# Mutational analysis of a helical minibinder against an archaeal nucleotidyl transferase domain

## The target surface

The binder covered a surface where an acidic stretch of strand ran between exposed loops and a helix bearing both hydrophobic and basic side chains. This surface belonged to a polymerase nucleotidyl transferase domain-containing protein from Archaea. All structures and binding outcomes described here came from computational prediction, and none was measured.

Target sequence: MKSKKSVETDIIKKQVNKILQDLGTSAQKIILFGSRARKDFTPLSDYDVLIITEKPFEINKKMSISKNIRQYLAHLGLDVDVTIKSVNEVNILKDKPGSIVRNALKEGIAL

Starting binder, 65 residues: MSLIIKIIRIKIRMLRSIIRQIKQVLEDAADDEDSEEKKEILKKIFKNGAEIFKIYLKELKKKKQ

Modelled complex:
Amino acid sequence: MKSKKSVETDIIKKQVNKILQDLGTSAQKIILFGSRARKDFTPLSDYDVLIITEKPFEINKKMSISKNIRQYLAHLGLDVDVTIKSVNEVNILKDKPGSIVRNALKEGIAL
Amino acid sequence: MSLIIKIIRIKIRMLRSIIRQIKQVLEDAADDEDSEEKKEILKKIFKNGAEIFKIYLKELKKKKQ
């Protein structure tokens, strides 16, 4: 039960770290949120992941990174949705009602 | 679960993902991008979603076989 969920999130963590390392950076934190964190998911539910990075990326780069992560994991049968924010963006958004960051910090689990 | 139902659920998940990606763009780029740049970003969101959907469909069909 817990070990199976741990295997999938381990794969997600490793792939995110690998891609960021190839870009010469790292994740400050990787947060699982949404139904998988709230424990109200079905077997077909996606994984919602917030990646907090040290340096900012422009939107097109965020989309490229997200696409690479999602494609790799999709080939493994893992349906992962990715949000990328820098530490500074998190500090701005963490107190903004309705923001993805605030929701992820409220309910999320650090990987 | 039947293949048709699995495909419908994947489509619904792709729609949710597209909405979240649009929200992320609005949070990041509200002050920084002009209207044409926002249109190009939106096109990329939909293009990327379609590519990823094709991967999931292909993987789903492998399990069926």
């Amino acid at each position: 039960m817990k070990s199976k969920k741990s295997v999938e999130t381990d794969i997600i963590k490793k792939q995110v770290n690998k891609i960021l390392q190839d870009l010469g950076t790292s994740a400050q934190k990787i947060i699982l949120f949404g139904s998988r964190a709230r424990k109200d998911f079905t077997p077909l539910s996606d994984y919602d992941v917030l990646i907090i990075t040290e340096k900012p990326f422009e939107i097109n780069k965020k989309m490229s990174i997200s696409k690479n992560i999602r494609q790799y994991l999709a080939h493994l049968g893992l349906d992962v949705d990715v949000t990328i924010k820098s530490v500074n963006e998190v500090n701005i958004l963490k107190d903004k009602p309705g923001s993805i960051v605030r929701n992820a910090l409220k309910e999320g689990i650090a990987l | 679960m039947s293949l048709i139902i699995k495909i419908i659920r994947i489509k619904i998940r792709m729609l949710r993902s597209i909405i979240r990606q649009i929200k992320q763009v609005l949070e990041d780029a509200a002050d920084d991008e002009d209207s044409e740049e926002k249109k190009e970003i939106l096109k990329k969101i939909f293009k990327n979603g379609a590519e990823i959907f094709k991967i999931y469909l292909k993987e789903l069909k492998k399990k069926k076989q």

Binder helix 1 presented R13, S17 and R20 to the target's acidic patch (D46, D48, D79 and D81), then continued toward target K85 and I100. Helix 2 lay along the target helix from I59 to H75. Each step introduced one or two mutations into the parent, meaning the best design up to that point, and only variants that outperformed it were carried forward.

## The central strand and adjoining helix

Step 1 combined S17->N with Q21->V, and predicted affinity decreased sharply. Binder S17 had hydrogen-bonded to target R70 and D81, while Q21 had only grazed that area. The variant could not be placed reliably. Asparagine may have fitted poorly in the serine's space, although the two mutations were not separated.

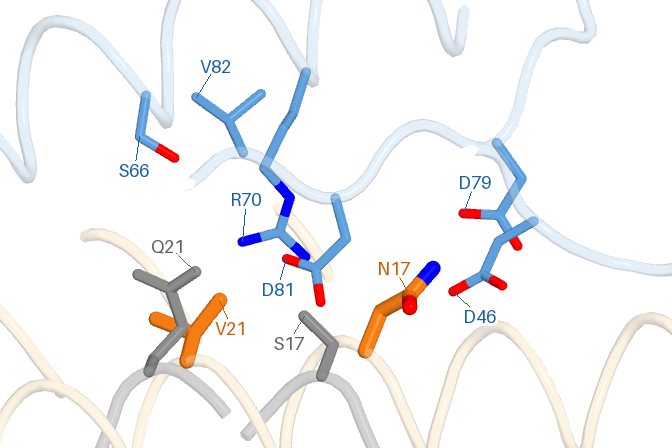
S17->N and Q21->V laid onto the parent's pose near target R70 and D81, with old side chains in gray, new ones in orange and target residues in blue. Here and below, any dashes link polar atoms that lie close in one sampled model; only those that persist from model to model count as bonds in the text.

In step 2, I41->W underperformed the parent in silico by a wide margin. The isoleucine had rested against target I59 and M63, and no dependable binding mode emerged with tryptophan. The large indole was probably difficult to accommodate between the closely apposed helices.

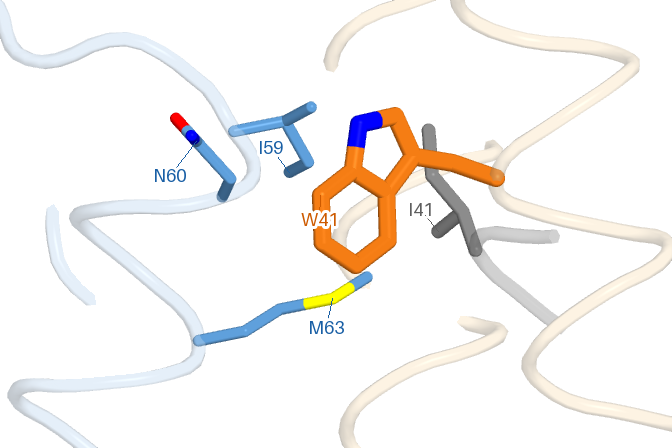
I41->W beside target I59, N60 and M63.

The Q24->Y variant of step 3 was predicted to bind worse. Glutamine had contacted target T83 and hydrogen-bonded to the backbone of I84. The variant's placement was uncertain, so a poor fit of the rigid ring against the strand remained only a plausible explanation.

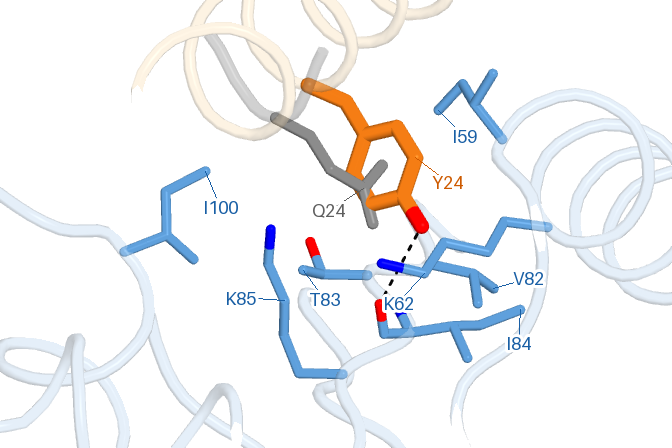
Q24->Y near target V82, T83, I84 and I100.

Step 4 paired V25->A with E59->R, and predicted affinity increased. Alanine retained the valine's contact with target I59. Whereas the glutamate had lain against target H75, the arginine formed a salt bridge with D79, hydrogen-bonded to the backbone of A74 and touched G77. Binder D28 and Y56 lost their contacts with target I59 and L78, respectively. Reversing the charge near the acidic patch was a likely benefit, but neither mutation was tested alone. Both were carried forward.

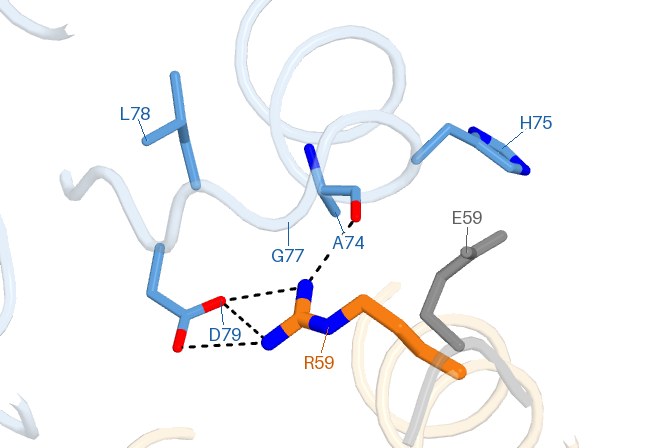
E59->R with target A74, H75, G77 and D79.

With D28->W in step 5, predicted affinity fell steeply. Although the aspartate sat near the like charge of target E89, it had formed salt bridges with target K62 and K85. Tryptophan gave no well-defined complex, suggesting that the attraction to these lysines mattered more than the repulsion, or that the ring was too large.

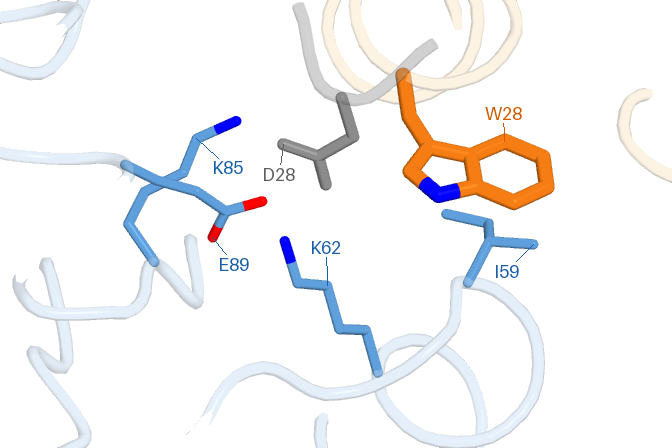
D28->W among target I59, K62, K85 and E89.

A29->L, in the binder loop after helix 1, outperformed the parent in silico in step 6 and was retained. Alanine had made no consistent contact, whereas leucine reached target I59, which binder A25 now ceased to touch. The backbone of binder Q24 also gained a hydrogen bond to target K85. The longer side chain probably covered the hydrophobic I59 more fully.

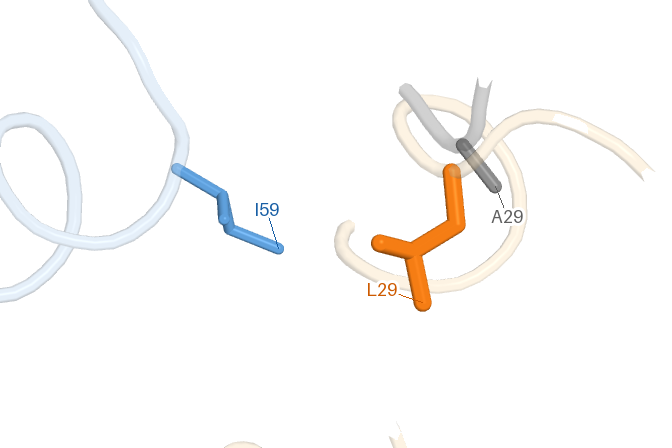
A29->L next to target I59.

## The acidic patch and neighboring loop

Step 7 introduced R9->M in helix 1; the variant was predicted to bind better and became the parent. Both residues lay against target L44, and the recently gained hydrogen bond from binder Q24 disappeared. The contacts therefore offered no clear explanation, although an uncharged methionine may have been a more suitable neighbor for leucine.

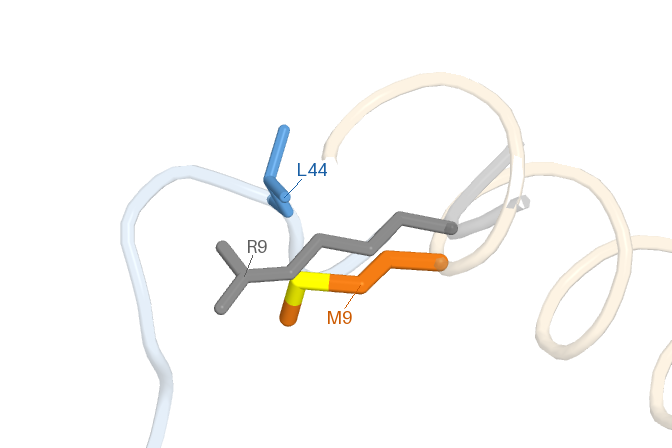
R9->M next to target L44.

Predicted affinity decreased with I19->R in step 8. Neither residue steadily touched the target. Contacts shifted elsewhere: binder Q24 and Y56 gained hydrogen bonds to the target backbone, while R59 lost its bonds to target A74 and D79. The effect was presumably indirect, perhaps arising from altered packing within the binder.

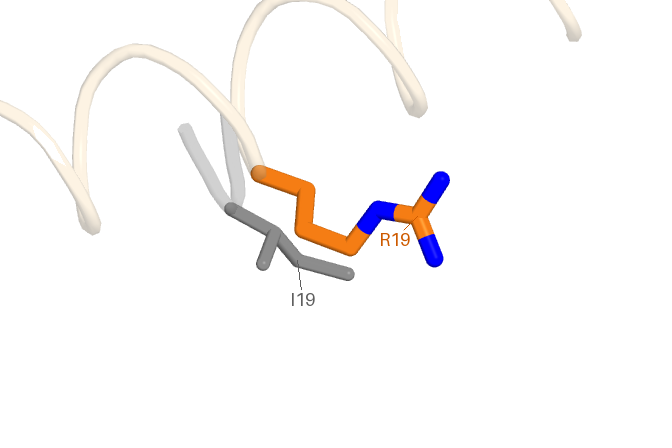
I19->R, with no target residue near enough to be drawn.

In step 9, I10->K underperformed in silico. Isoleucine had made no regular target contact, and lysine formed a new salt bridge with target D79. However, binder R13 lost its own bridge to D79 and its contact with D46. The lysine appeared to compete for a carboxylate that was already well paired.

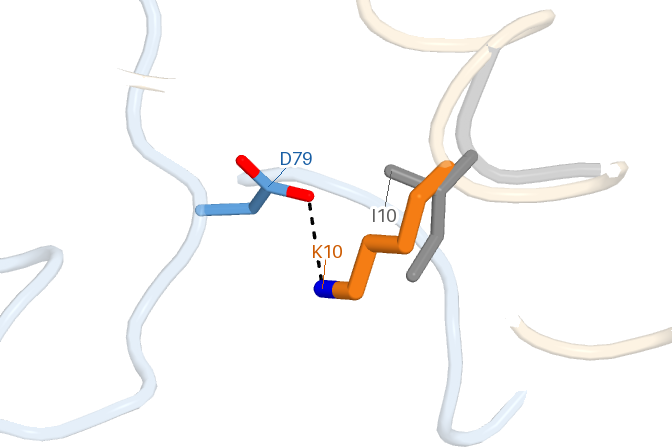
I10->K near target D79.

Step 10 tested S17->A, which was predicted to bind worse. Without the hydroxyl, the hydrogen bonds to target R70 and D81 gave way to marginal contact. Binder R20 gained a salt bridge with target D46, while R59 lost its bridge to D79. Together with step 1, this suggested a preference for a small polar side chain at binder position 17.

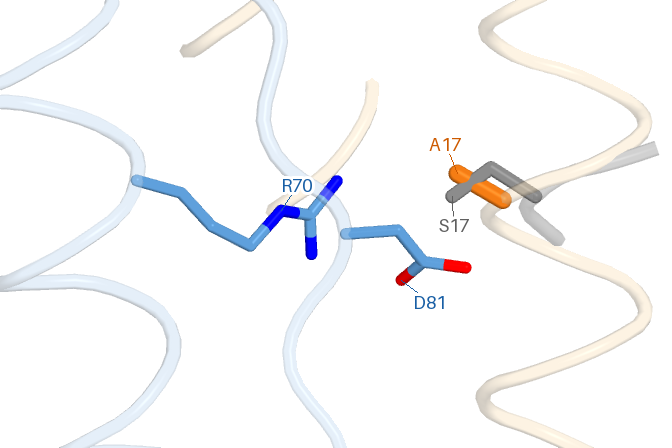
S17->A with target R70 and D81.

## The helical face and the acidic edge

M9->V and N48->D together decreased predicted affinity in step 11. Valine still touched target L44, and the aspartate added a salt bridge to the asparagine's existing contact with target K67. Further along helix 2, Y56 gained hydrogen bonds to the target backbone, but R59 lost its bonds to target A74 and D79. This step alone could not distinguish the effects of the two mutations.

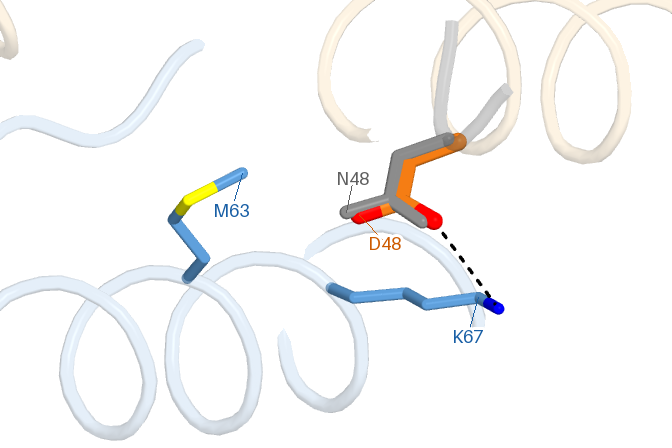
Binder N48->D, from the double mutant, near target M63 and K67.

In step 12, N48->D alone also underperformed in silico, so the mutation at position 9 was not required for a decline. The bridge to target K67 formed again, binder R59 again lost its bonds, and binder K44 lost its hydrogen bond to target N60. The new ion pair may have drawn helix 2 away from more useful interactions.

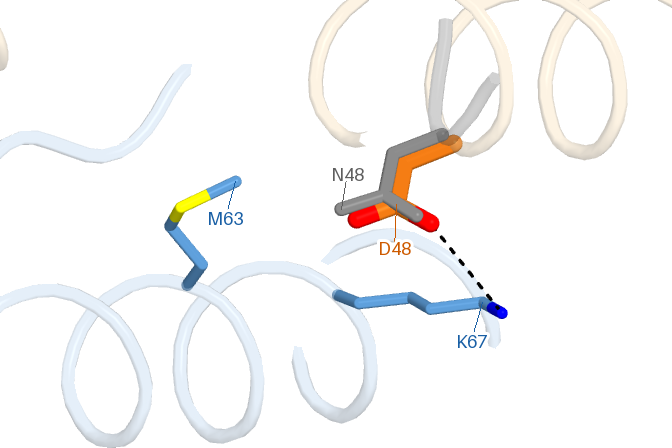
The single binder mutation N48->D near target M63 and K67.

Step 13 combined R13->I with R16->K, giving a variant predicted to bind far worse. R13 had bridged to target D79, contacted D46 and hydrogen-bonded to the backbone of L44, whereas R16 had no stable partner on the target. No reliable complex was obtained. The parent's contacts pointed to R13 as the more serious loss, without establishing it.

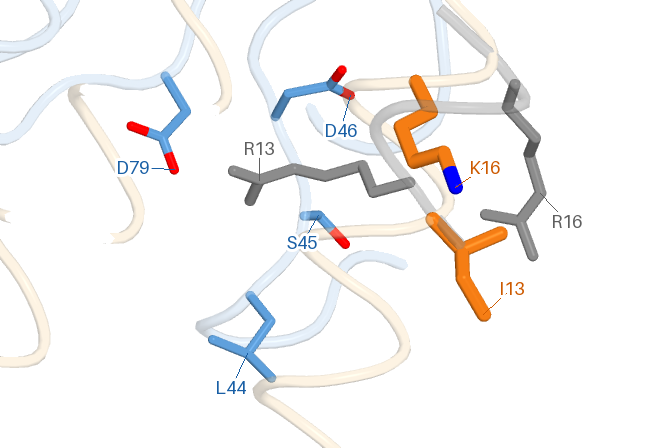
R13->I and R16->K laid onto the parent's pose near target L44, D46 and D79.

A large decrease in predicted affinity followed K44->Q and I45->W in step 14. Both positions still contacted target M63, and tryptophan extended to K62 and S66, but glutamine lacked the lysine's hydrogen bond to N60. Binder Y56 no longer touched target A74, and R59 lost its bridge to D79. The indole may have wedged the helices apart, although its contribution was not isolated.

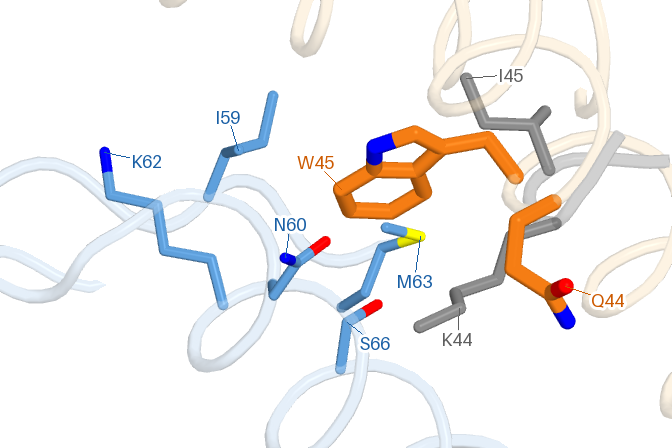
K44->Q and I45->W with target N60, K62, M63 and S66.

In step 15, K23->W with I55->Y greatly underperformed in silico. Tryptophan kept the lysine's contact with target I100 but not its hydrogen bond to the backbone of G98. Isoleucine had covered target Q71, A74 and H75, whereas tyrosine touched only Q71, and binder Y56 also lost A74. Poorer seating of helix 2 was a plausible cause, though either mutation could have contributed.

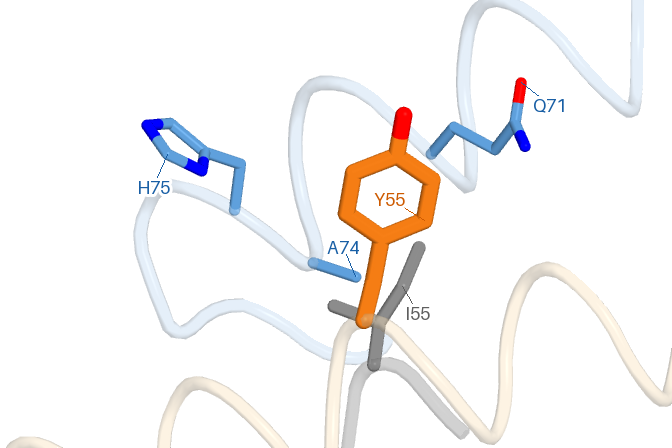
I55->Y opposite target Q71, A74 and H75.

R13->I was tested alone in step 16, and predicted affinity again dropped sharply. As in step 13, the binder had no dependable placement, showing that R16->K was not needed for that result. Isoleucine could supply neither the charge that paired with target D79 nor a side-chain hydrogen bond to the L44 backbone, supporting an anchoring role for the arginine.

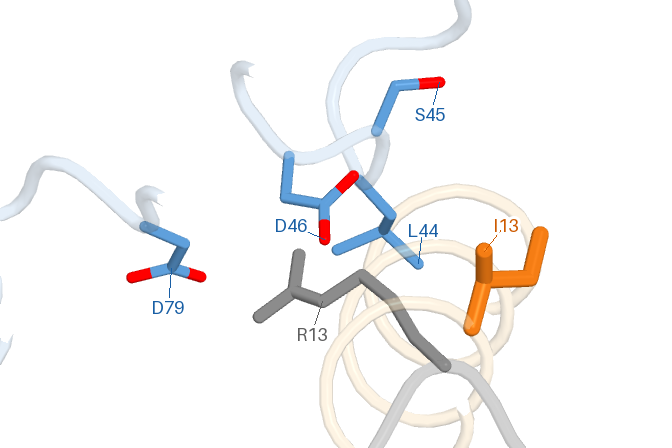
R13->I laid onto the parent's pose near target L44, S45, D46 and D79.

## The hydrophobic patches at target M63 and I100

The I41->K variant of step 17 was predicted to bind much worse. Lysine preserved the contacts with target I59 and M63, and only the hydrogen bond from binder K44 to target N60 was lost, a small change for so large an effect. Burying a charge against hydrophobic residues was probably costly. With step 2, this suggested that both size and polarity were constrained here.

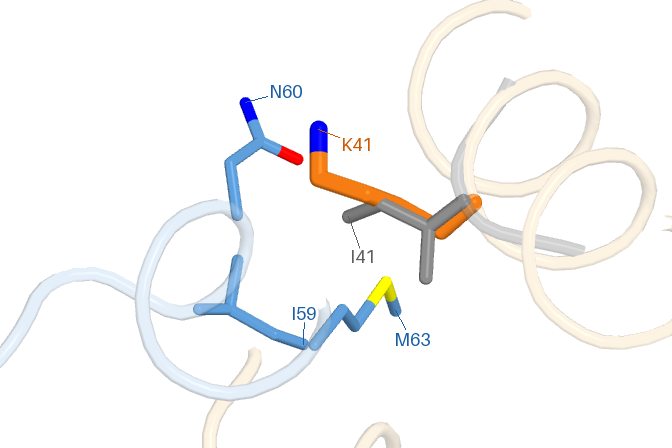
I41->K beside target I59, N60 and M63.

Step 18 introduced I45->V, and predicted affinity decreased. Isoleucine had been seated against target M63, which the shorter valine scarcely reached. Considered alongside the tryptophan variant of step 14, this was consistent with a narrow preferred size range.

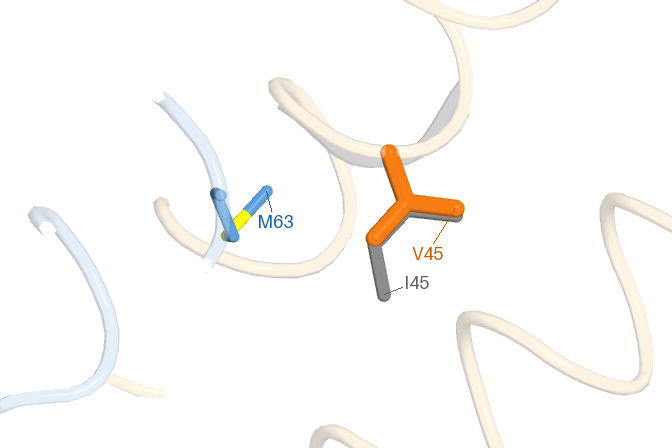
I45->V next to target M63.

In step 19, K23->Y with Q24->L outperformed the parent in silico, and both mutations were kept. Tyrosine maintained contact with target I100 while giving up the lysine's bond to G98. Leucine retained the glutamine's contact with target T83 and also reached I100. Binder R20 gained contact with target F33, and E27 lost its hydrogen bond to the I100 backbone. Fuller hydrophobic coverage of I100 may have outweighed the lost bonds, with leucine fitting where the tyrosine of step 3 apparently had not. Neither mutation could be credited individually.

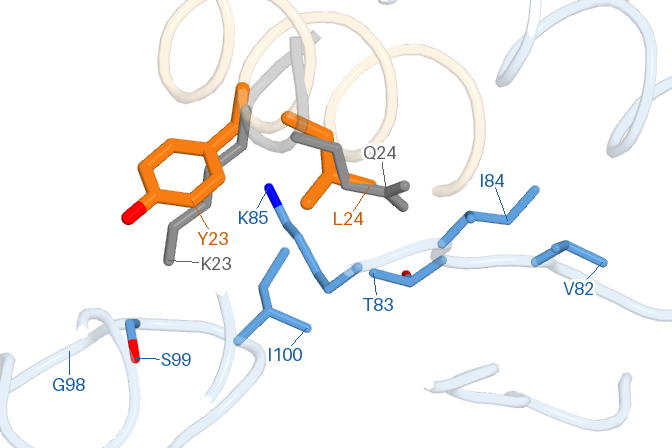
K23->Y and Q24->L with target T83, G98, S99 and I100.

## The complete interface

The design from step 19 was the best overall and was predicted to bind far better than the starting binder, with a confidently modelled interface. It carried R9->M, K23->Y, Q24->L, V25->A, A29->L and E59->R.

Final binder: MSLIIKIIMIKIRMLRSIIRQIYLALEDLADDEDSEEKKEILKKIFKNGAEIFKIYLKRLKKKKQ

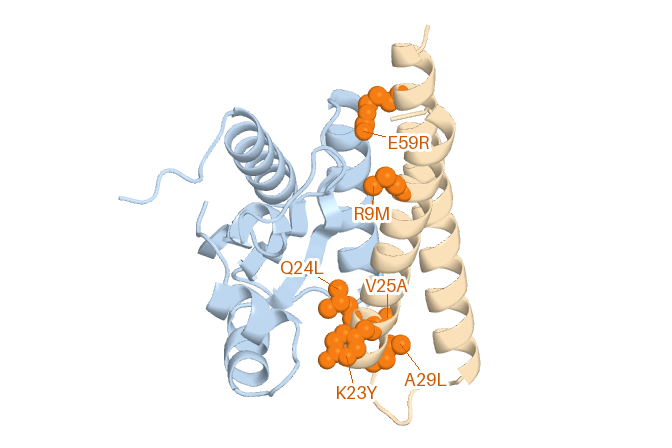
The final complex, with the target in pale blue, the binder in pale orange and side chains that differ from the start as orange spheres.

The predictions favored a polar center with hydrophobic contacts around it. Arginines at binder positions 13 and 59 paired with target D79, and R20 paired with target D48 and D81. The small hydroxyl side chain of binder S17 linked target R70 and D81, while acidic residues at positions 27 and 28 met target K85, with D28 also reaching K62.

Around this center, the favored binder residues were methionine at 9 against target L44, tyrosine and leucine at 23 and 24 against I100, leucine at 29 against I59, and isoleucines at 41, 45 and 55 along the target helix. The predictions disfavored removing binder R13 or the S17 hydroxyl, placing a charge at 41 or shortening 45, as well as variants with bulky aromatics at 24, 28, 41, 45 or 55. New salt bridges from positions 10 and 48 were also disfavored, apparently because they came at the expense of existing arginine contacts with target D79.